The target is a Uma2 family endonuclease from Cyanophyceae.

Target sequence: MILQAKNQLTLQEFLHLPPGEGDTTYELVEGQAIAKMPPKKFHSKLTRALLNLIEQLCATKGEVCPELAVSLTRDGQDWVPVPDIVYISNERLPSDWEKEGVCSVPPDLVIEIISPGQTFGAMM

Starting nanobody, numbered sequentially along the chain: EVQLQASGGGFVQPGGSLRLSCAASGSTDGLYRVGWFRQAPGKEREFVSAINWGGSGKSYYADSVKGRFTISRDNSKNTVYLQMNSLRAEDTATYYCAPALFGRRYFGKSYWGQGTQVTVSS

Co-folded model of the target and the binder:
């Protein structure tokens, strides 16, 4: 049993990591900061279209956020996914939601846009 | 990629007004919400106000500025404005505009451009 326990990130350590290179978004999974791949042009256009549509339909009932980090627990460990689109109703929205941080409440809706990705697509 | 550039700062007496501009250039395809932030020397950056770039144009304000500041947008000019009225000495800071990301930490390159200085003093 070999364990790199000293390299495991707590939630607080993850939230206070210094900025990395580029505009990389990170998720916390099983103690590790995992880079989320940058979106493709198609994915970005679809995400924006959906964001605007949902925001227009739900603006008075909650908040629609792109790439909102959500603090959860999975298998007894901290898990901070960053879904493409998150909707949180006003009933669940934390009173300090505008502050920098992660969302500590379960969202009402999560959308992950699946892009057709190919290893060889990047070689074109 | 989008660049956001703040301008319009200056010196003003307490009780006075200023209007800041945040001009967007480049591709705005990924821009959802634009926010104003400020940082006084020796203090951490704090949120001031934000507005959704598309959709309903919903706007947001920190409690310390509600009723005194008004955010607006002119998408034909790719610009967001912050009208600051009833200014106080504690509003003195460098003001920045940037994408406003609810709950997200900046784990990559800074989104901040140069800010614009607002000084409120007698």
């Amino acid at each position: 049993m070999i364990l790199q326990a000293k390299n495991q990130l707590t939630l607080q350590e993850f939230l206070h990591l210094p900025p990395g290179e580029g505009d990389t978004t990170y998720e916390l999974v099983e103690g590790q900061a995992i880079a989320k791949m940058p979106p493709k042009k198609f994915h970005s256009k679809l995400t924006r279209a959906l964001l605007n549509l949902i925001e227009q339909l739900c603006a008075t009932k909650g908040e629609v956020c792109p790439e909102l980090a959500v603090s959860l627990t999975r298998d007894g460990q901290d898990w901070v996914p960053v879904p493409d689109i998150v909707y949180i109703s006003n009933e669940r929205l934390p009173s300090d939601w505008e502050k920098e941080g992660v969302c500590s409440v379960p969202p009402d809706l999560v959308i992950e846009i699946i892009s057709p990705g190919q290893t060889f697509g990047a070689m074109m | 990629e989008v660049q956001l550039q703040a301008s319009g700062g200056g010196f003003v007496q307490p009780g006075g007004s200023l209007r800041l501009s945040c001009a967007a250039s480049g591709s705005t395809d990924g821009l959802y919400r634009v926010g104003w932030f400020r940082q006084a020397p020796g203090k951490e950056r704090e949120f001031v106000s934000a507005i959704n770039w598309g959709g309903s144009g919903k706007s947001y304000y920190a409690d310390s500025v509600k009723g005194r500041f008004t955010i607006s947008r002119d998408n034909s000019k790719n610009t967001v404005y912050l009208q600051m009225n009833s200014l106080r000495a504690e509003d003195t800071a460098t003001y920045y505009c940037a994408p406003a990301l609810f709950g997200r930490r900046y784990f990559g390159k800074s989104y901040w451009g140069q800010g614009t200085q607002v000084t409120v003093s007698s």

All structures here are computed, and each effect on binding is a prediction drawn from the modelled interface, not a measurement.

## Round 1: CDR1 and CDR3

What happens when the nanobody takes p.Tyr32Phe and p.Arg104Leu? It ranks better and becomes the working design. Phe32 loses tyrosine's hydrogen bond to the target's Val64 backbone but still rests against Leu51, Glu55, Val64 and Pro66, a mostly nonpolar patch. Leu104 gives up arginine's bonds to the target's Thr25 and Glu67, while neighbouring Gly103 gains a backbone hydrogen bond to the target's Glu100. Neither mutation can be credited alone.

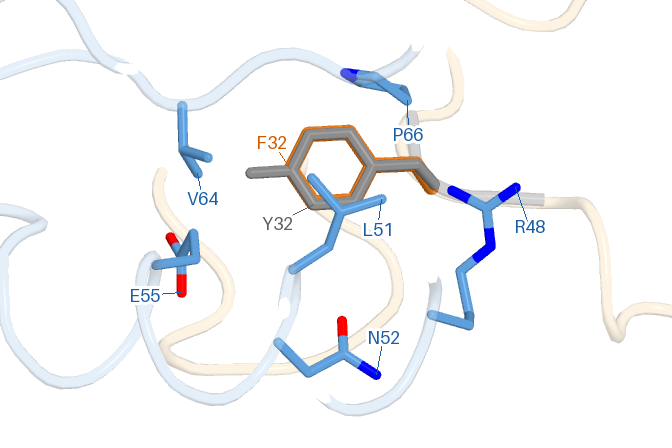
The p.Tyr32Phe site, with the old side chain gray, the new one orange, and target residues including Leu51, Val64 and Pro66 blue. Throughout, dashed lines are the polar contacts of just the one model drawn; a bond that most other predictions lack is treated as absent in the text.

## Round 2: Neighbours in CDR3

Do p.Arg105Tyr and p.Tyr106Met make a difference? They are predicted to be harmless, with no real gain, and are not kept. Position 105 only grazes the target around Gly101, and 106 makes no lasting contact with either side chain.

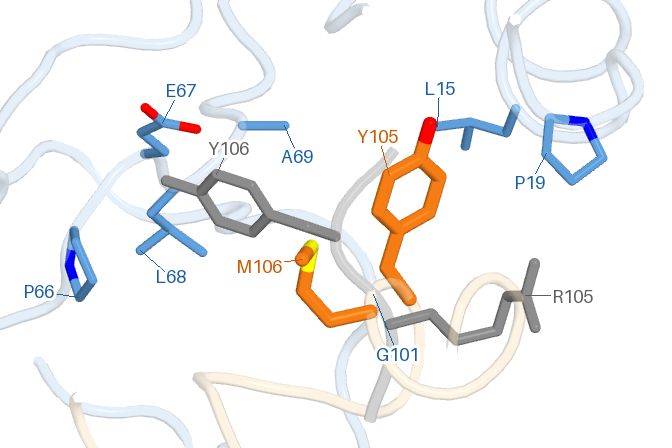
The p.Arg105Tyr and p.Tyr106Met sites near the target's Pro19, Leu68 and Gly101.

## Round 3: Positions 108 and 109

How about p.Gly108Leu with p.Lys109Tyr? Predicted affinity falls sharply, and the nanobody can no longer be placed reliably. Neither original residue holds a steady contact with the target, so the contacts don't explain this.

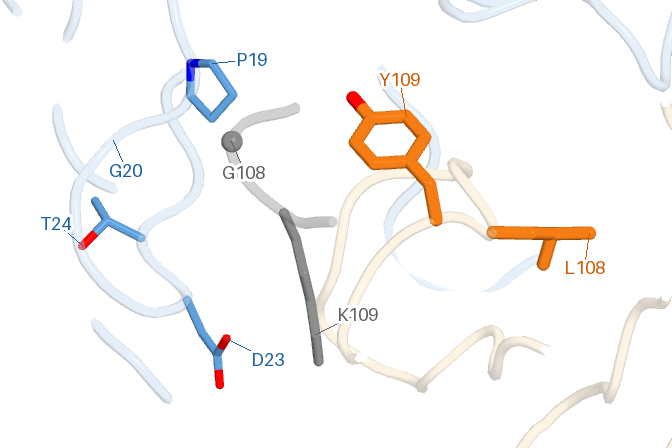
The p.Gly108Leu and p.Lys109Tyr variant laid onto the earlier pose, near the target's Pro19 and Asp23.

## Round 4: A serine and a ring

Can p.Ser56Asn and p.Phe102Met stand in for the originals? The variant is expected to be a weaker binder. In CDR2, Ser56 hydrogen-bonds to the target's Glu55, which Asn56 merely brushes. In CDR3, Phe102 nestles among the target's Cys65, Leu68, Leu93 and Trp97, whereas methionine keeps only Leu68 and Trp97. A flexible chain may fill this hydrophobic pocket less well than a ring.

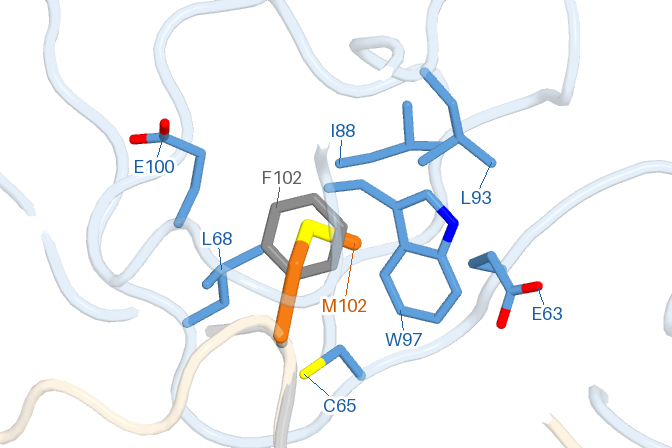
The p.Phe102Met site among the target's Cys65, Leu68, Leu93 and Trp97.

## Round 5: Polar and charged groups

What do p.Phe32His, p.Ser56Asp and p.Tyr106Arg do together? They are predicted to be severely damaging, leaving no trustworthy pose. Histidine would bring polarity to Phe32's greasy patch, and Asp56 would face the like charge of the target's Glu55. Either could contribute.

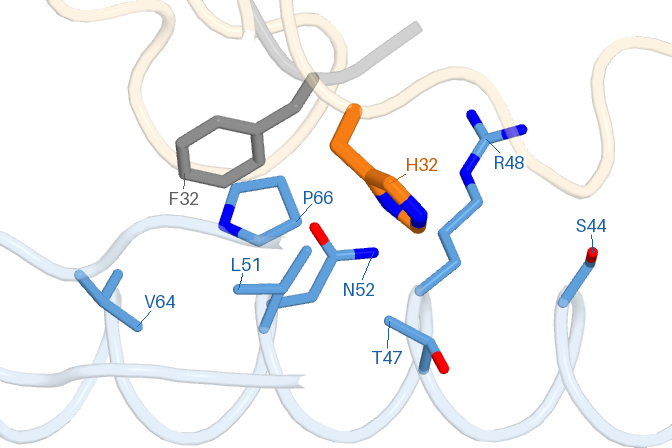
The p.Phe32His site near the target's Leu51, Val64 and Pro66.

## Round 6: Arginine to lysine

Does p.Arg33Lys, paired with p.Gly55Ser, change anything? The design ranks far worse, and its placement becomes uncertain. Arg33 in CDR1 forms a salt bridge with the target's Glu63, and lysine may lack the reach or geometry to replace it. Gly55 only skims the target's helix, but its mutation cannot be ruled out.

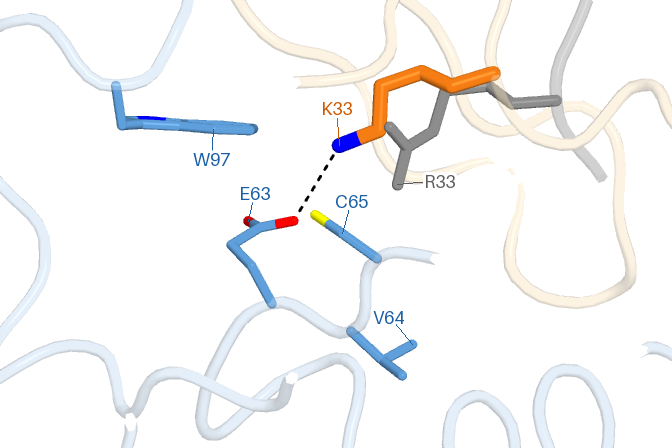
The p.Arg33Lys site beside the target's Glu63 and Trp97.

## Round 7: Replacing glycines

What comes of p.Gly30Arg and p.Gly108Tyr? Both are predicted to be tolerated, but the ranking hardly moves and the working design stays. Arg30 bonds to the target's Arg48 through its backbone, and Tyr108 lightly touches the target's Pro19. Bulk at 108 is therefore unlikely to explain round 3 by itself.

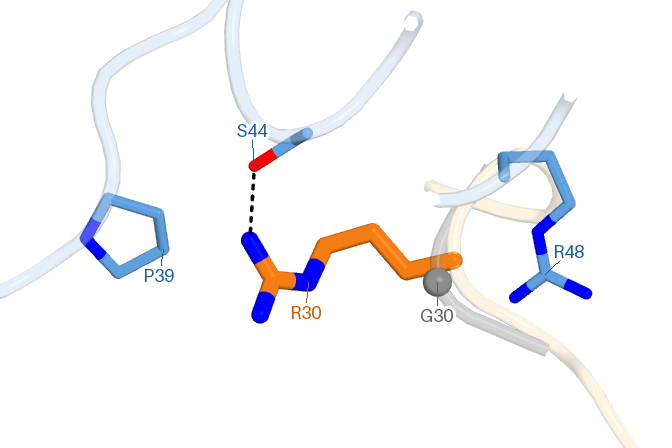
The p.Gly30Arg site near the target's Ser44 and Arg48.

## Round 8: Methionine at 32

How do p.Phe32Met, p.Leu104Arg and p.Arg105Tyr fare? A much weaker binder is expected, with no dependable pose. Tyr105 was tolerated in round 2, so suspicion falls on losing the ring that covers the target's Leu51 and Pro66, or on restoring Arg104.

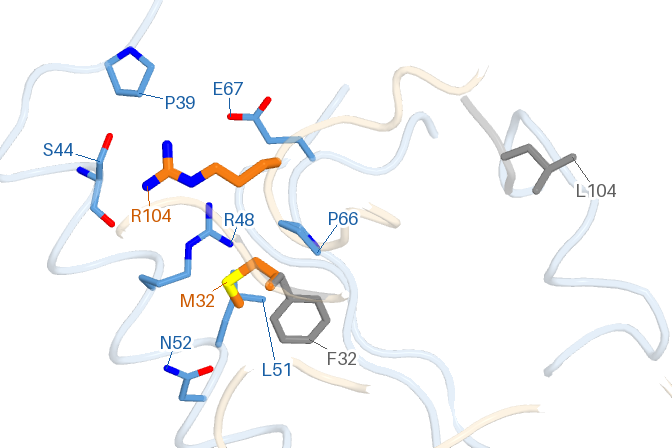
The p.Phe32Met and p.Leu104Arg sites laid onto the earlier pose, near the target's Leu51, Pro66 and Glu67.

## Round 9: Adding hydroxyls

What follows from p.Phe32Tyr, p.Gly55Ser and p.Phe102Tyr? Predicted affinity drops steeply, and no convincing complex emerges. Tyr102 would put a hydroxyl into the hydrophobic pocket by the target's Leu68 and Trp97. But Tyr32 undoes part of round 1, and Ser55 also featured in round 6, so the cause is unresolved.

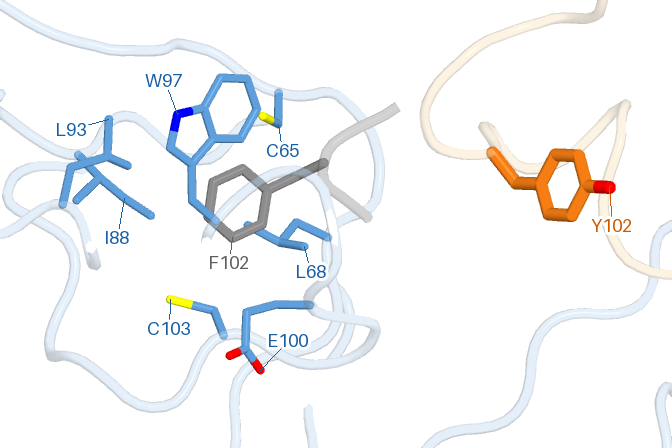
The p.Phe102Tyr site laid onto the earlier pose, among the target's Leu68, Leu93 and Trp97.

## Round 10: Polar contacts in CDR2

What is the effect of p.Asn52His and p.Lys58Ser? They are predicted to be very harmful, and the binding position is unclear. The nanobody's Asn52 hydrogen-bonds to the target's Glu55, while Lys58 reaches the target's Ala59 backbone and pairs with Glu63. Serine, short and uncharged, cannot supply that salt bridge.

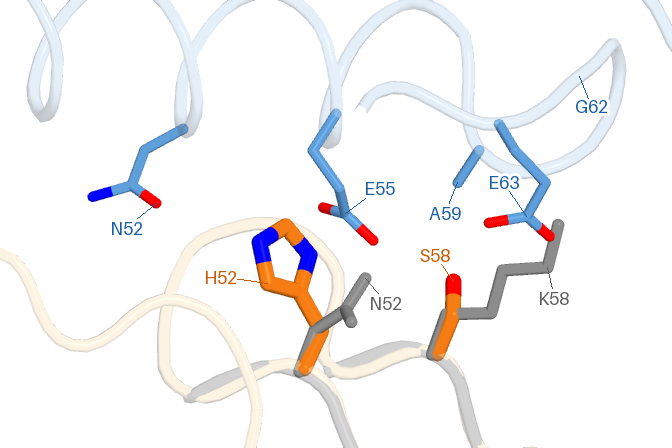
The p.Asn52His and p.Lys58Ser variant laid onto the earlier pose, near the target's Glu55, Ala59 and Glu63.

## Round 11: Positions 54, 101 and 105

Where do p.Gly54Leu, p.Leu101Asn and p.Arg105Tyr take the design? Predicted affinity rises, and this is the new working design. Leu54 lies against the target's helix at Arg48 and Asn52, where glycine had little to offer, and the Gly55 and Lys58 backbones gain hydrogen bonds to that helix. Gly103 loses its backbone bond. Asn101 and Tyr105 make little contact, so Leu54 is the likeliest contributor, though it is not tested alone.

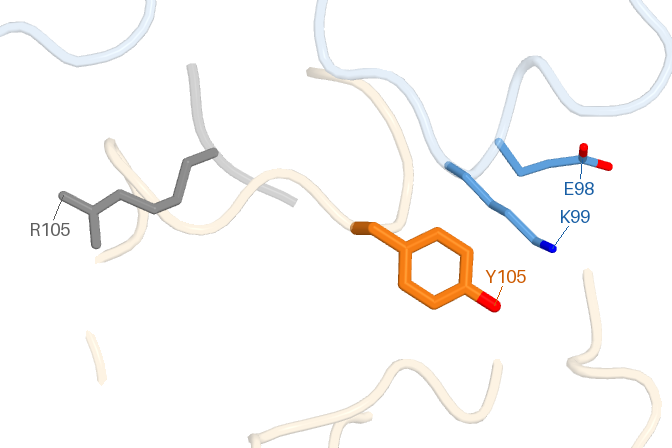
The p.Arg105Tyr site near the target's Glu98 and Lys99, with the old binder laid onto the new pose.

## Round 12: Arginine at 52

How does the interface respond to p.Asn52Arg and p.Tyr105Gln? The variant ranks far worse. Arg52 forms salt bridges with the target's Glu55 and Glu63, but Arg33 loses its own to Glu63, and Leu54 leaves the target's Arg48. The new arginine may be displacing an existing partner. Gln105 only grazes the target's Leu15.

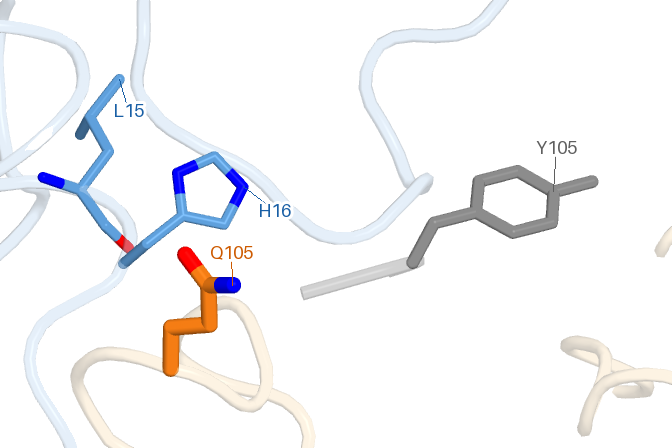
The p.Tyr105Gln site near the target's Leu15 and His16, with the old binder laid onto the new pose.

## Round 13: Moving aromatics

What about p.Lys58Tyr, p.Phe102Leu and p.Tyr105Arg? This combination is expected to bind much more weakly. The pose shifts, and the target's Glu63 loses its salt bridges to both Lys58 and Arg33. Leu102 still meets the target's Leu68 and position 105 stays out of contact, pointing to the lost charge pairing as a probable cause.

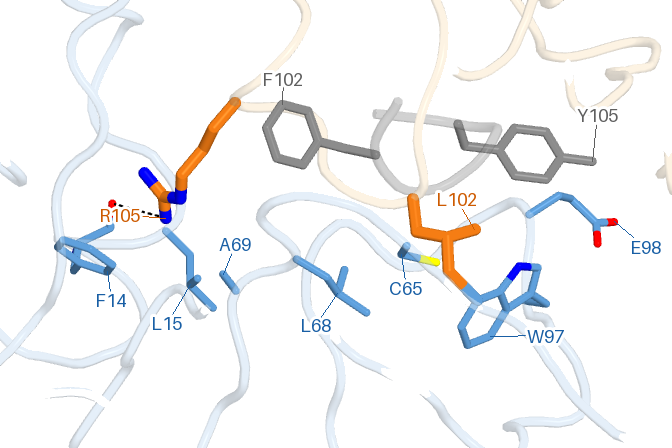
The p.Phe102Leu and p.Tyr105Arg sites near the target's Leu15, Leu68 and Trp97.

## Round 14: Positions 32, 101 and 102

Do p.Phe32Met, p.Asn101Thr and p.Phe102Tyr suit the target? They are predicted to be strongly damaging. In a shifted pose, Met32 covers the same patch as phenylalanine, Thr101 makes slight contact, and Tyr102 extends to the target's Ile88, Pro94, Trp97 and Cys103. These broader contacts don't account for the drop, though Met32 and Tyr102 each appeared in an earlier poorly ranked variant.

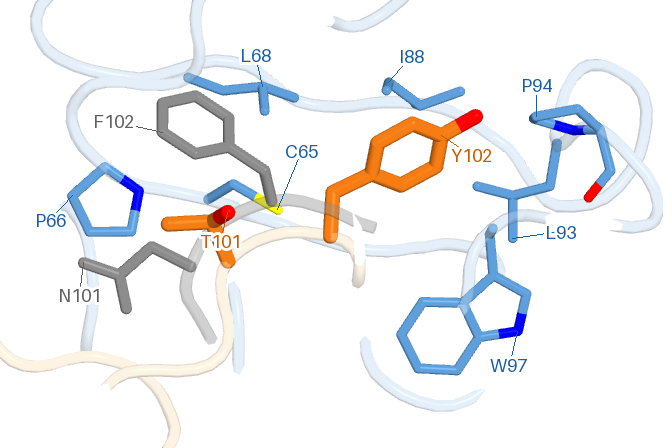
The p.Phe102Tyr and p.Asn101Thr sites near the target's Cys65, Leu68 and Trp97, with the old binder laid onto the new pose.

## Round 15: Larger residues in CDR2

What do p.Leu54Tyr and p.Gly55Lys bring? Predicted affinity falls. The nanobody shifts, Tyr54 moves onto the target's Leu51 and Pro66, and Lys55 leans on the target's Gln56. Phe32 loses the target's Val64, and Arg33 loses its salt bridge. The tyrosine seems to compete for Phe32's patch.

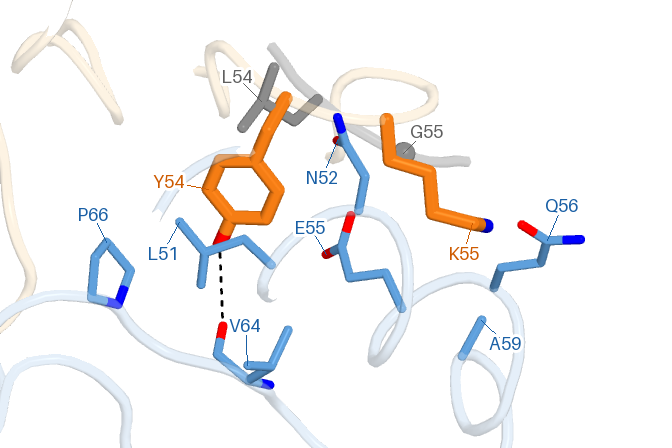
The p.Leu54Tyr and p.Gly55Lys sites near the target's Leu51, Gln56 and Pro66.

## Round 16: Positive charges

Do p.Gly55Arg and p.Gly108Lys alter the picture? The variant ranks about the same and is set aside. Arg55 keeps the backbone bond to the target's Asn52 and also rests against it, while Lys108 skims the target's Asp23. Phe32 trades the target's Leu51 and Val64 for Cys65. Position 55 can apparently take a long side chain, which adds to the case against Tyr54.

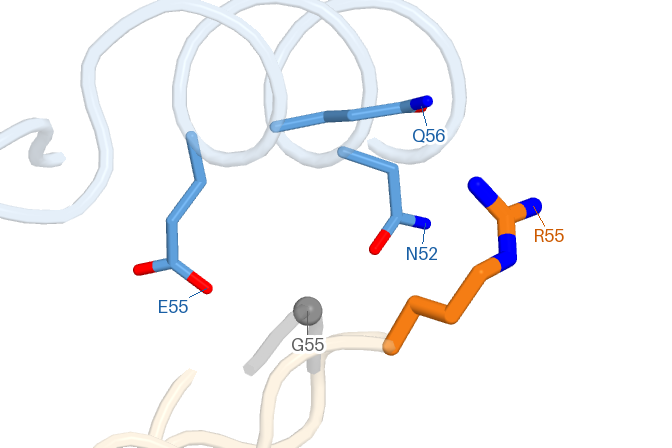
The p.Gly55Arg site beside the target's Asn52, Glu55 and Gln56.

## Round 17: Amides in CDR3

What results from p.Asn101Gln and p.Lys109Asn? The variant is expected to be a stronger binder and becomes the working design. Gln101 makes no steady contact, but Asn109 settles against the target's Pro19, which lysine did not. Gly103 regains its backbone bond to the target's Glu100, and Leu54 and Phe102 reach the target's Leu51 and Val102, respectively. The pair may help CDR3 seat itself.

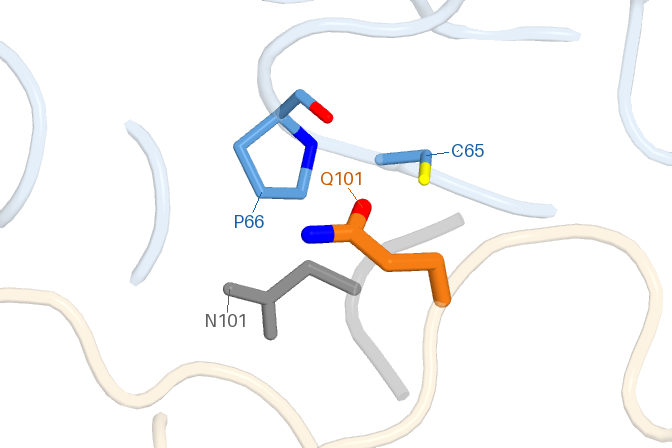
The p.Asn101Gln site near the target's Cys65 and Pro66.

## What the predictions favor

The best design overall carries p.Tyr32Phe, p.Gly54Leu, p.Leu101Gln, p.Arg104Leu, p.Arg105Tyr and p.Lys109Asn. It ranks far better than the start, although confidence in its modelled interface is only moderate.

Final sequence: EVQLQASGGGFVQPGGSLRLSCAASGSTDGLFRVGWFRQAPGKEREFVSAINWLGSGKSYYADSVKGRFTISRDNSKNTVYLQMNSLRAEDTATYYCAPAQFGLYYFGNSYWGQGTQVTVSS

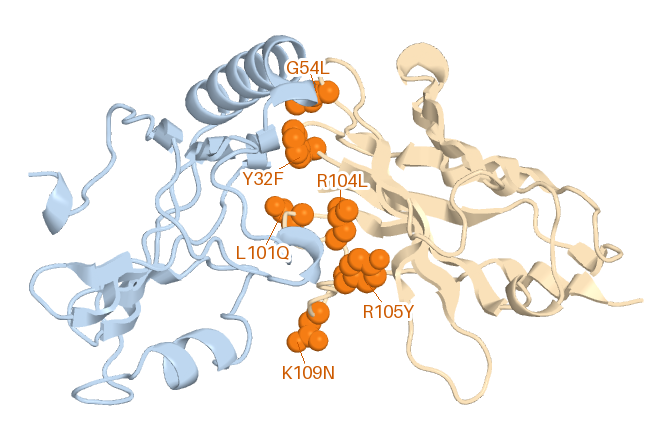
The final complex, with the target pale blue, the nanobody pale orange and side chains that differ from the start as orange spheres.

The predictions favor nonpolar side chains at the core: Phe32 over the target's Leu51, Val64 and Pro66, Leu54 along the adjoining helix, and Phe102 in the pocket lined by Leu68, Ile88, Leu93 and Trp97. The target's acidic residues call for polar partners, with the nanobody's Asn52 and Ser56 bonding to Glu55, and its Arg33, Lys58 and framework Tyr60 meeting Glu63.

Backbone hydrogen bonds complete the modelled interface, from CDR1 to the target's Arg48 and from nanobody residues 103 to 105 to the target's Glu98 and Glu100. Asn109 adds a contact with the target's Pro19, while nanobody positions 30, 106 and 108 allow some variation.

The changes to avoid, judged from combined mutations, are replacing Phe32 or Phe102, placing a large ring at 54, serine at 55 or an acid at 56, and disturbing the partners of the target's Glu55 and Glu63, even when the swap offers new salt bridges.